Lecture notes: a minibinder against a GNAT-family acetyltransferase

The target is an acetyltransferase of the GNAT family from Pseudonocardia.

Target sequence: MTARPVLDPAGLDTPFADLWVAVIRAGGAVGFAPDAPEAEIRGLAARSLDEVRAGRLHMIALGGPEDLDGVVFLQPGGGPVVEHRATVLRLMVHPERQGRGLGRLLLAAAVDRARALGLTQLLLSARGGTGLPAFYRHLGWTEVGRFPRALRLGPADWRDEHWFQLDL

Starting binder, 88 residues: SLADFLRRFFSAYQDGGSEAALRRLIEDERRVAREEGELSPEVEAIFEQLERAAEEGEDEIELAERVARLLEMVGDEDAEAVVAEFVI

Predicted starting complex, target first:
């Protein structure tokens, strides 16, 4: 089972949007509250693939159009003083495939891709109260910041946002 | 270890394990923890949450997040990291 760069996301528009909706409805911590409107999730998924087509976002996928198990993205720095780094975004695994090490596999593939692109630093954020900060620490990422109550999932549900760095 | 137990429990829970099978996993680990003097109130609260989930069939991601928050009180980062794999 191999995660690999996706240079042309043809055929992935519907499967990727379906994946993201499934992850959010299962409680996944990737950009939306659990009850976010499905149309908003599908809209961002479509715009994300447009960014991949435009070369502004790098996609790594596990599986293909018929059986998309997971994805992760690299967003390169957007200016001269940040050309050495990228942000890891939207690491997600299909709910039926979670708990099997596929998240680690996808993240490792993103790191490998970043090295192949000549990058020397990666950043990511993790939602507090999910175990994800411990997950990234266990994988050797260094927490470099925490923004208290930076994420609002609902009126009484505020989460810290933890920022991590990996030097390549 | 608690991390090893939680990996076994959540794998079985995700795969649709019966209430009886899930309770057996919890009972075995509770016994070991008691015998080793490691059954703190915080760890017992985790076992109680897992027993309730086995009975009621709660969504595994919601359960994993709730257990992860309890594990912050225990301070077992290996266990936290294991549980996080079931939300990603």
């Amino acid at each position: 089972m191999t995660a690999r760069p996706v240079l042309d996301p043809a055929g992935l528009d519907t499967p990727f949007a379906d994946l993201w909706v499934a992850v959010i409805r299962a409680g996944g911590a990737v950009g939306f509250a659990p009850d976010a409107p499905e149309a908003e999730i599908r809209g961002l998924a479509a715009r994300s693939l447009d960014e991949v087509r435009a070369g502004r976002l790098h996609m790594i996928a596990l599986g293909g159009p018929e059986d998309l198990d997971g994805v992760v993205f690299l967003q390169p720095g957007g200016g001269p003083v940040v050309e050495h780094r990228a942000t890891v975004l939207r690491l997600m695994v299909h709910p039926e495939r979670q708990g099997r090490g596929l998240g680690r596999l996808l993240l490792a593939a993103a790191v490998d891709r970043a090295r192949a692109l000549g990058l020397t630093q990666l950043l990511l954020s993790a939602r507090g109260g999910t175990g994800l900060p411990a997950f990234y620490r266990h994988l050797g990422w260094t927490e470099v910041g925490r923004f208290p109550r930076a994420l609002r999932l609902g009126p009484a549900d505020w989460r810290d946002e933890h920022w991590f760095q990996l030097d390549l | 270890s608690l991390a090893d137990f939680l990996r076994r429990f959540f794998s079985a829970y995700q795969d649709g394990g019966s209430e009886a099978a899930l309770r057996r996993l919890i009972e075995d680990e509770r016994r070991v923890a008691r015998e080793e003097g490691e059954l703190s109130p915080e760890v017992e609260a985790i076992f109680e949450q897992l027993e309730r989930a086995a009975e009621e069939g709660e969504d595994e991601i919601e359960l994993a997040e709730r257990v992860a928050r309890l594990l912050e009180m225990v301070g077992d980062e290996d266990a936290e990291a294991v549980v996080a794999e079931f939300v990603i």

Every structure and every binding outcome below is computed from models, not measured at the bench.

1. When R69E and D78Q are introduced into the starting design, the complex with the target is predicted to be much weaker. The starting design stays the current lead. R69, on the binder's helix 4, rests against target G129 and lies near target R159, a like charge. D78, on helix 5, hydrogen-bonds to target H138. With both mutations the model finds no placement it trusts, so no new contacts can be read. The old contacts do not explain the size of the loss: on charge alone, E69 ought to suit R159 better than R69 does.

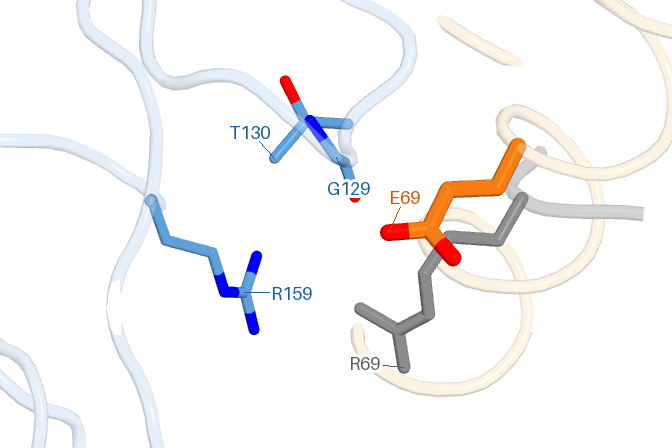
R69E in close-up, old side chain gray and new one orange, with target residues G129, T130 and R159 in blue. Each close-up shows one of several predicted models, with close polar atoms joined by dashes; some don't hold up in repeat predictions, and the text doesn't count them.

2. Judged against the current lead, E80Q is predicted to confer much diminished binding to the target, and it is not kept. E80 sits on helix 5, where its side chain lies against target A134. Glutamine is nearly the same size as glutamate but carries no charge. The variant has no dependable modelled pose, and a contact with a small, greasy alanine gives no clear reason why losing the charge should cost so much. This result is best left unexplained.

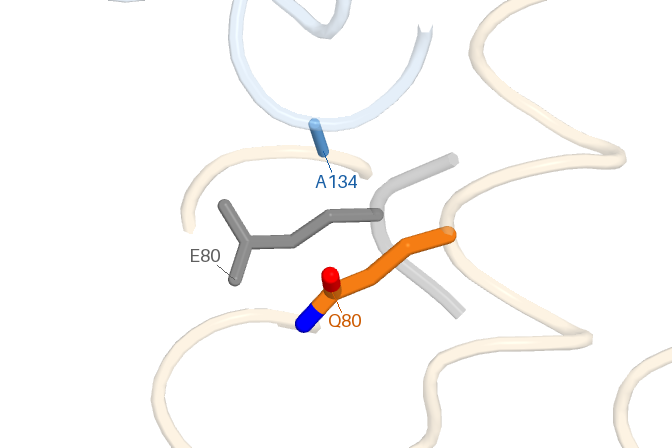
E80Q in close-up, with target residue A134.

3. Were the binder to take on E60P and V87D, the predicted result would be a large loss of binding. The lead is unchanged. E60, on helix 4, only grazes target P95, while V87, near the end of helix 5, packs against target L132. No reliable pose is left to inspect. A likely reason is that proline disturbs the helix while aspartate puts a charge beside a greasy leucine, though the pair was tested together and the blame cannot be divided.

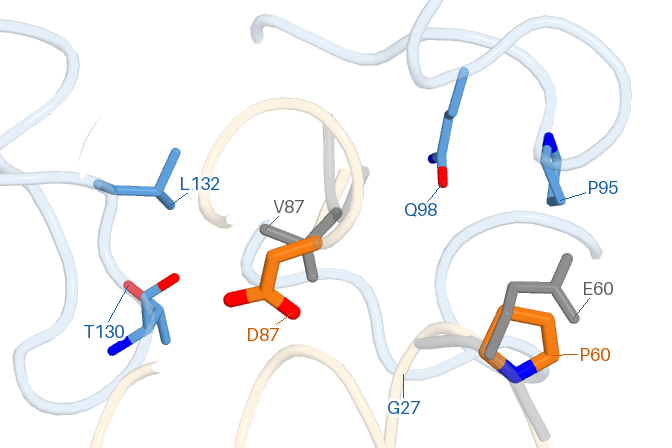
E60P and V87D, with the variant laid onto the earlier design's pose, near target residues G27, P95, Q98, T130 and L132.

4. For the binder carrying E65K, E72Y and E80F, association with the target is predicted to be strongly disfavored relative to the current lead, which stays in place. E65 and E72 are on helix 4. The first lies loosely near target G27, G129, T130 and R159, and the second just reaches G129. E80 is the helix 5 residue that rests on A134. The model offers no trustworthy pose for the triple variant. One plausible contributor is K65, which would bring a positive charge toward the positive R159, but three changes at once hide their separate effects.

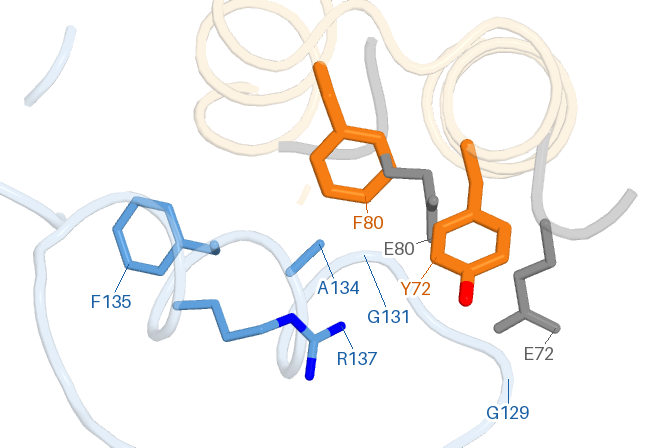
E80F and E72Y in close-up, with target residues G129, G131, A134, F135 and R137.

5. When E72P is introduced, the complex with the target is predicted to be much weaker, so the mutation is dropped. This is a single change, which makes it more informative. E72 makes only slight contact with target G129, so the lost contact is small. The more probable cause lies within the binder: proline fits poorly inside a helix, and position 72 is on helix 4. The model gives no reliable placement for the variant, so this remains an inference.

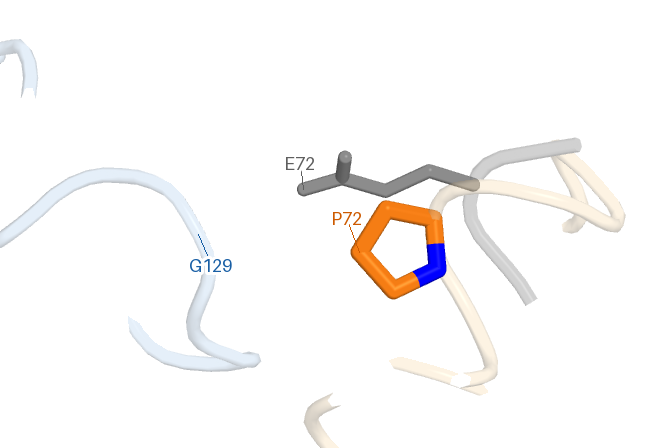
E72P in close-up, with target residue G129.

6. Judged against the current lead, D78E with I88Y is predicted to confer much diminished binding to the target. Neither mutation is carried forward. D78 hydrogen-bonds to target H138 from helix 5. I88, the binder's last residue, lies in a loop and packs on target L91, L132 and F135. The variant's contacts cannot be read with any confidence. Tyrosine is larger than isoleucine and may be too big for this greasy site, but D78E changes at the same time and could share the blame.

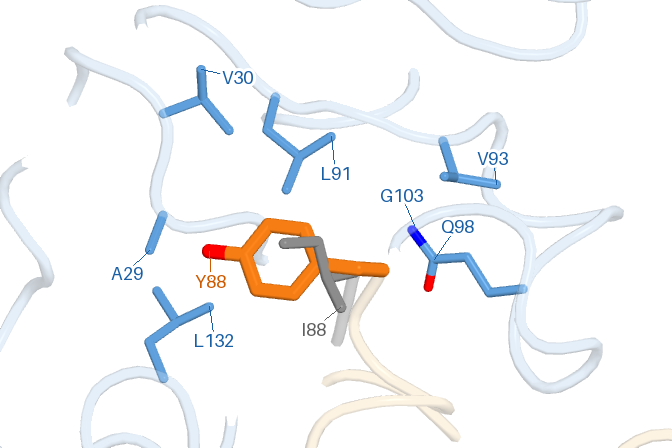
I88Y in close-up, with target residues A29, V30, L91, V93, Q98, G103 and L132.

7. Were the binder to take on E60R and I88H, the predicted result would be a large loss of binding, and the lead stands. E60 touches target P95 only lightly, whereas I88 is well packed against L91, L132 and F135. Once again the model does not commit to a pose. Histidine is more polar than isoleucine, which probably suits those greasy target residues less well. The contribution of E60R cannot be separated out.

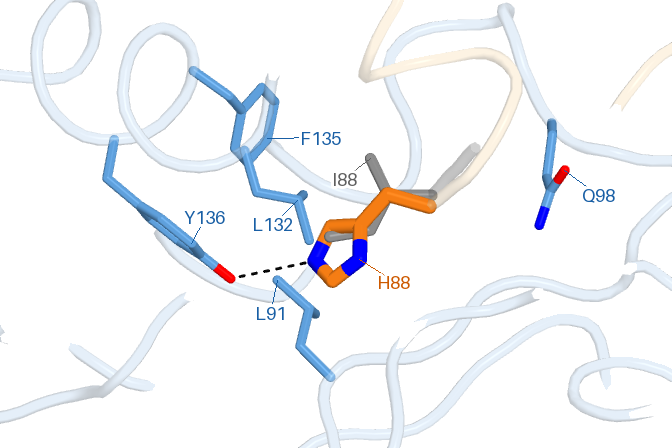
I88H in close-up, with target residues L91, Q98, L132, F135 and Y136.

8. For the binder carrying E77A, association with the target is predicted to be disfavored relative to the current lead, and the mutation is not kept. E77, on helix 5, forms a salt bridge with target R137. Alanine has no charge and too short a side chain to replace it. Although the variant's own pose is uncertain, the loss of this charge pair is a reasonable explanation, and as a single mutation it can be assigned to position 77.

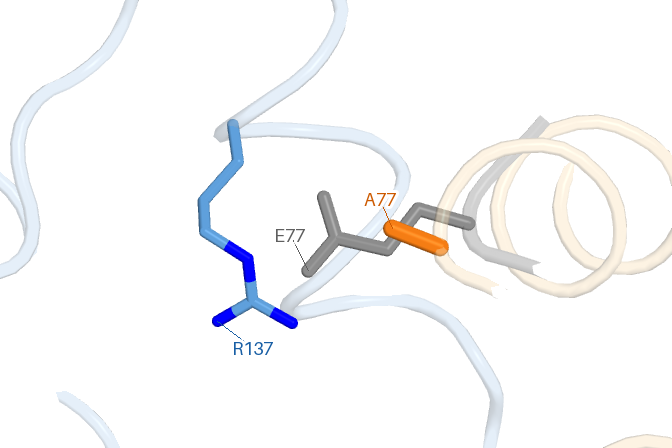
E77A in close-up, with target residue R137.

9. When A81N and A84E are introduced, the complex with the target is predicted to be much weaker. The lead does not change. Both alanines are on helix 5: A81 packs on target H138, and A84 fits against G131, L132 and F135. No firm pose emerges for the variant. The likely difficulty is that larger, polar side chains, one of them charged, replace small ones at a close-packed surface. The two effects are not separated.

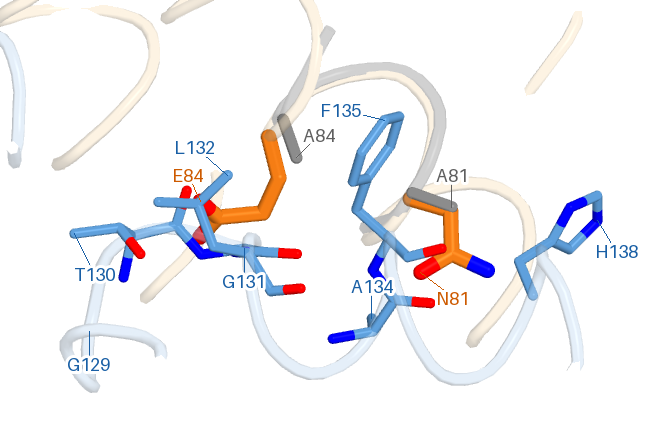
A84E and A81N, with the variant laid onto the earlier design's pose, near target residues G129, T130, G131, L132, A134, F135 and H138.

10. Judged against the current lead, F86Q is predicted to confer much diminished binding to the target, so F86 is retained. F86 lies near the end of helix 5 and packs on target G99. Glutamine is polar and has no aromatic ring, so the loss of greasy surface may be what hurts. Without a dependable pose for the variant, the modelled contacts cannot confirm it.

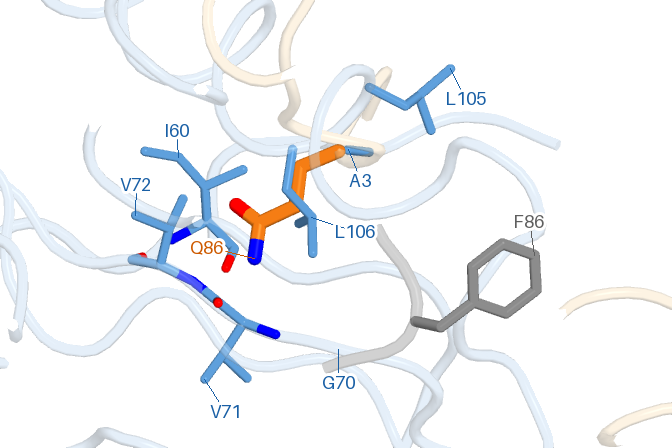
F86Q, with the variant laid onto the earlier design's pose, near target residues A3, I60, G70, V71, V72, L105 and L106.

11. Were the binder to take on I61K, the predicted result would be an improvement in binding. This variant becomes the current lead. I61, on helix 4, packs on target A26, G27 and Q98. K61 keeps A26 and G27 but no longer packs on Q98. The contact list therefore does not account for the gain. Lysine's long chain can still offer greasy surface while its charged end stays in water, which may suit this spot.

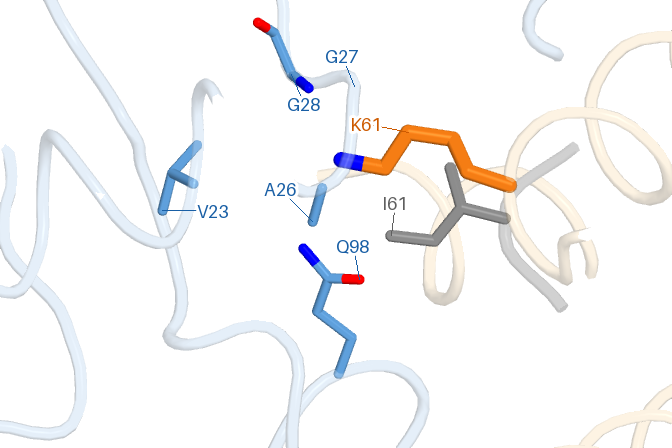
I61K in close-up, with target residues V23, A26, G27, G28 and Q98.

12. For the binder carrying E62R and I88V, association with the target is predicted to be favored over the current lead, and both mutations are carried forward. Position 62, on helix 4, has no steady target contact before or after. At position 88, isoleucine packs on L91, L132 and F135, and its backbone bonds to Q98; valine packs on G103 and F135, with a backbone-to-backbone hydrogen bond to G99. Elsewhere, K61 again packs on Q98, and the E72 side chain bonds to the backbone of G129. V88 stays greasy but is smaller, which may help it settle, though the credit is shared with E62R.

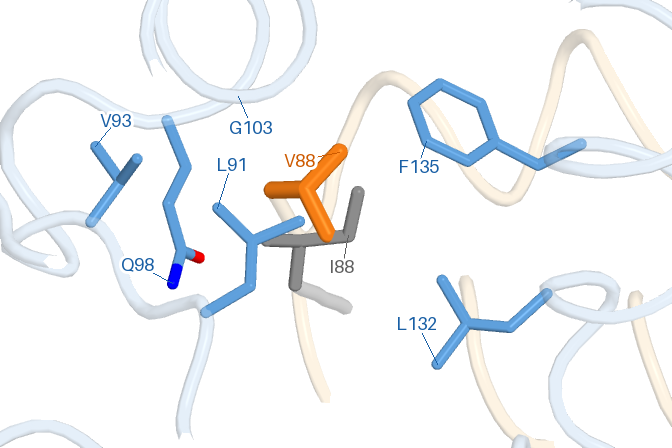
I88V in close-up, with target residues L91, V93, Q98, G103, L132 and F135.

13. When E72K and E85D are introduced, the complex with the target is predicted to be much weaker, and the lead is kept. E72 now hydrogen-bonds to the backbone of target G129. E85, on helix 5, forms a salt bridge with target R104, packs on F135, and shares a backbone-to-backbone bond with G99. The variant yields no convincing pose. Aspartate keeps the negative charge of E85 but is shorter, so it may fall short of R104, while K72 reverses the charge at its position. Either change could be responsible.

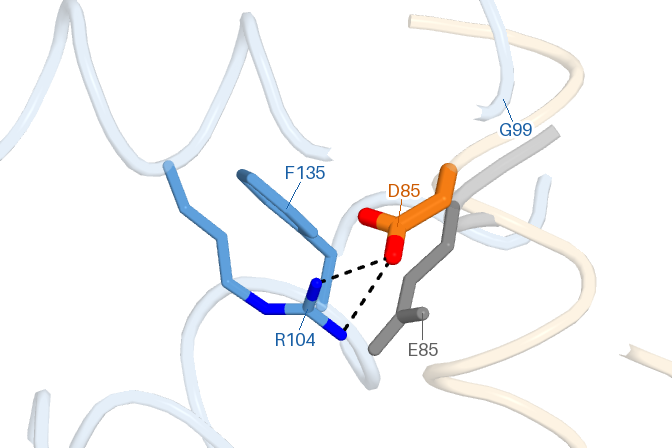
E85D in close-up, with target residues G99, R104 and F135.

14. Judged against the current lead, E65Q with V87L is predicted to confer improved binding to the target, and the pair is adopted. E65 had formed a salt bridge with target R159. Q65 instead hydrogen-bonds to the backbone of A26 and packs on G27. At position 87 the backbone bond to Q98 is kept, now with a larger greasy side chain. The backbone bond between E85 and G99 is lost. One salt bridge is thus exchanged for other contacts, and the model does not show which mutation brings the benefit.

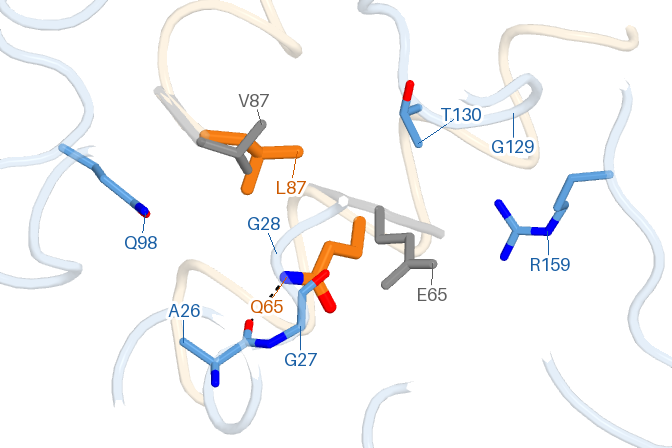
E65Q and V87L in close-up, with target residues A26, G27, G28, Q98, G129, T130 and R159.

15. Were the binder to take on A68S and E80Y, the predicted result would be a large loss of binding. The lead remains as it was. A68, on helix 4, packs on target T130, and E80 lightly touches G131 and A134. No reliable pose is available for the variant. Tyrosine's bulky ring may be hard to place beside those small target residues, but A68S could also contribute.

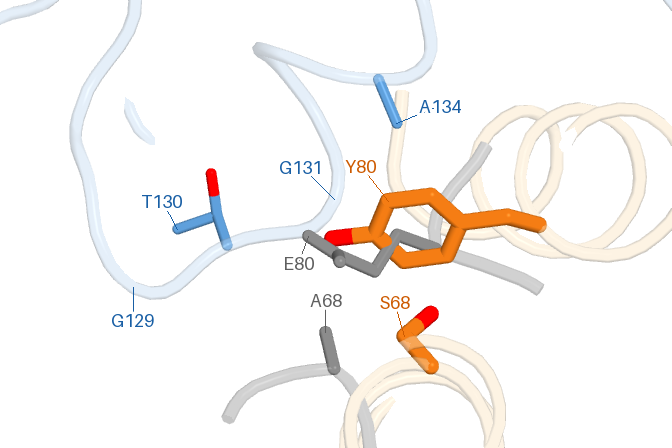
E80Y and A68S in close-up, with target residues G129, T130, G131 and A134.

16. For the binder carrying Q14S, E80L and A81I, association with the target is predicted to be favored over the current lead, and all three mutations are kept. Q14, on helix 1, had bonded to the backbone of Q98; S14 has no steady contact. L80 now packs firmly on G131 and A134, and I81 still packs on A134 and H138. E85 regains its backbone bond with G99, while the hydrogen bond from D78 to H138 disappears. The likely benefit is added greasy surface on helix 5, although the three changes are not separated.

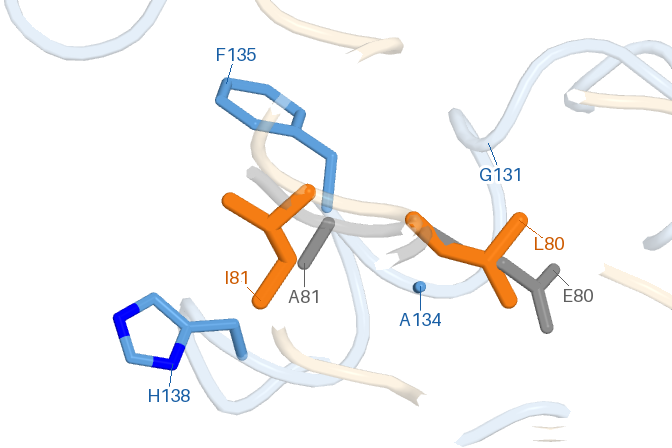
A81I and E80L in close-up, with target residues G131, A134, F135 and H138.

The best design overall is this last variant, predicted to bind far better than the start. It carries Q14S, I61K, E62R, E65Q, E80L, A81I, V87L and I88V.

Final binder: SLADFLRRFFSAYSDGGSEAALRRLIEDERRVAREEGELSPEVEAIFEQLERAAEEGEDEKRLAQRVARLLEMVGDEDALIVVAEFLV

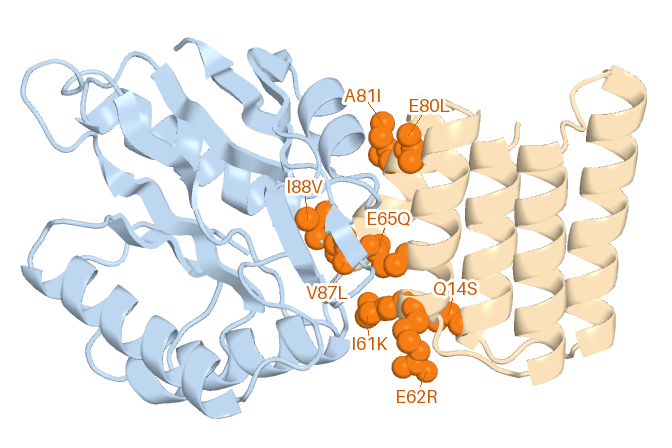
The whole final complex, target pale blue and binder pale orange, with the side chains that differ from the start shown as orange spheres.

What this target wants from a binder

The predictions favor a binder that presents helices 4 and 5 and a greasy C-terminal end. On helix 5, positions 80 and 81 meet target G131, A134 and H138. Leucine and isoleucine are favored there, though they arrived together with Q14S. At position 80, glutamine alone is strongly disfavored, and both variants with an aromatic residue there also fare badly. Position 84 sits against G131 and L132, where small alanine is the safe choice. Positions 87 and 88 favor medium-sized greasy residues, leucine and valine, near L132 and F135; aspartate at 87, and tyrosine or histidine at 88, appear only in losing combinations.

Charge matters at particular places. E77 should stay to pair with target R137, as the single alanine change shows. In the final model R69 pairs with target D157, which may help explain why R69E does badly, though D78Q was changed alongside it. E72 bonds to the backbone of G129, and proline there is clearly disfavored. K61 packs on P95 and hydrogen-bonds to Q98, so a long, positively charged side chain is favored at that edge. A68 packs on T130 and is best left small and greasy, on weaker evidence.

Avoid proline within the helices, and avoid polar or charged side chains where the binder meets L132 and F135. Keep F86 as well: its replacement by glutamine is strongly disfavored, even though it has no prominent contact in the final model.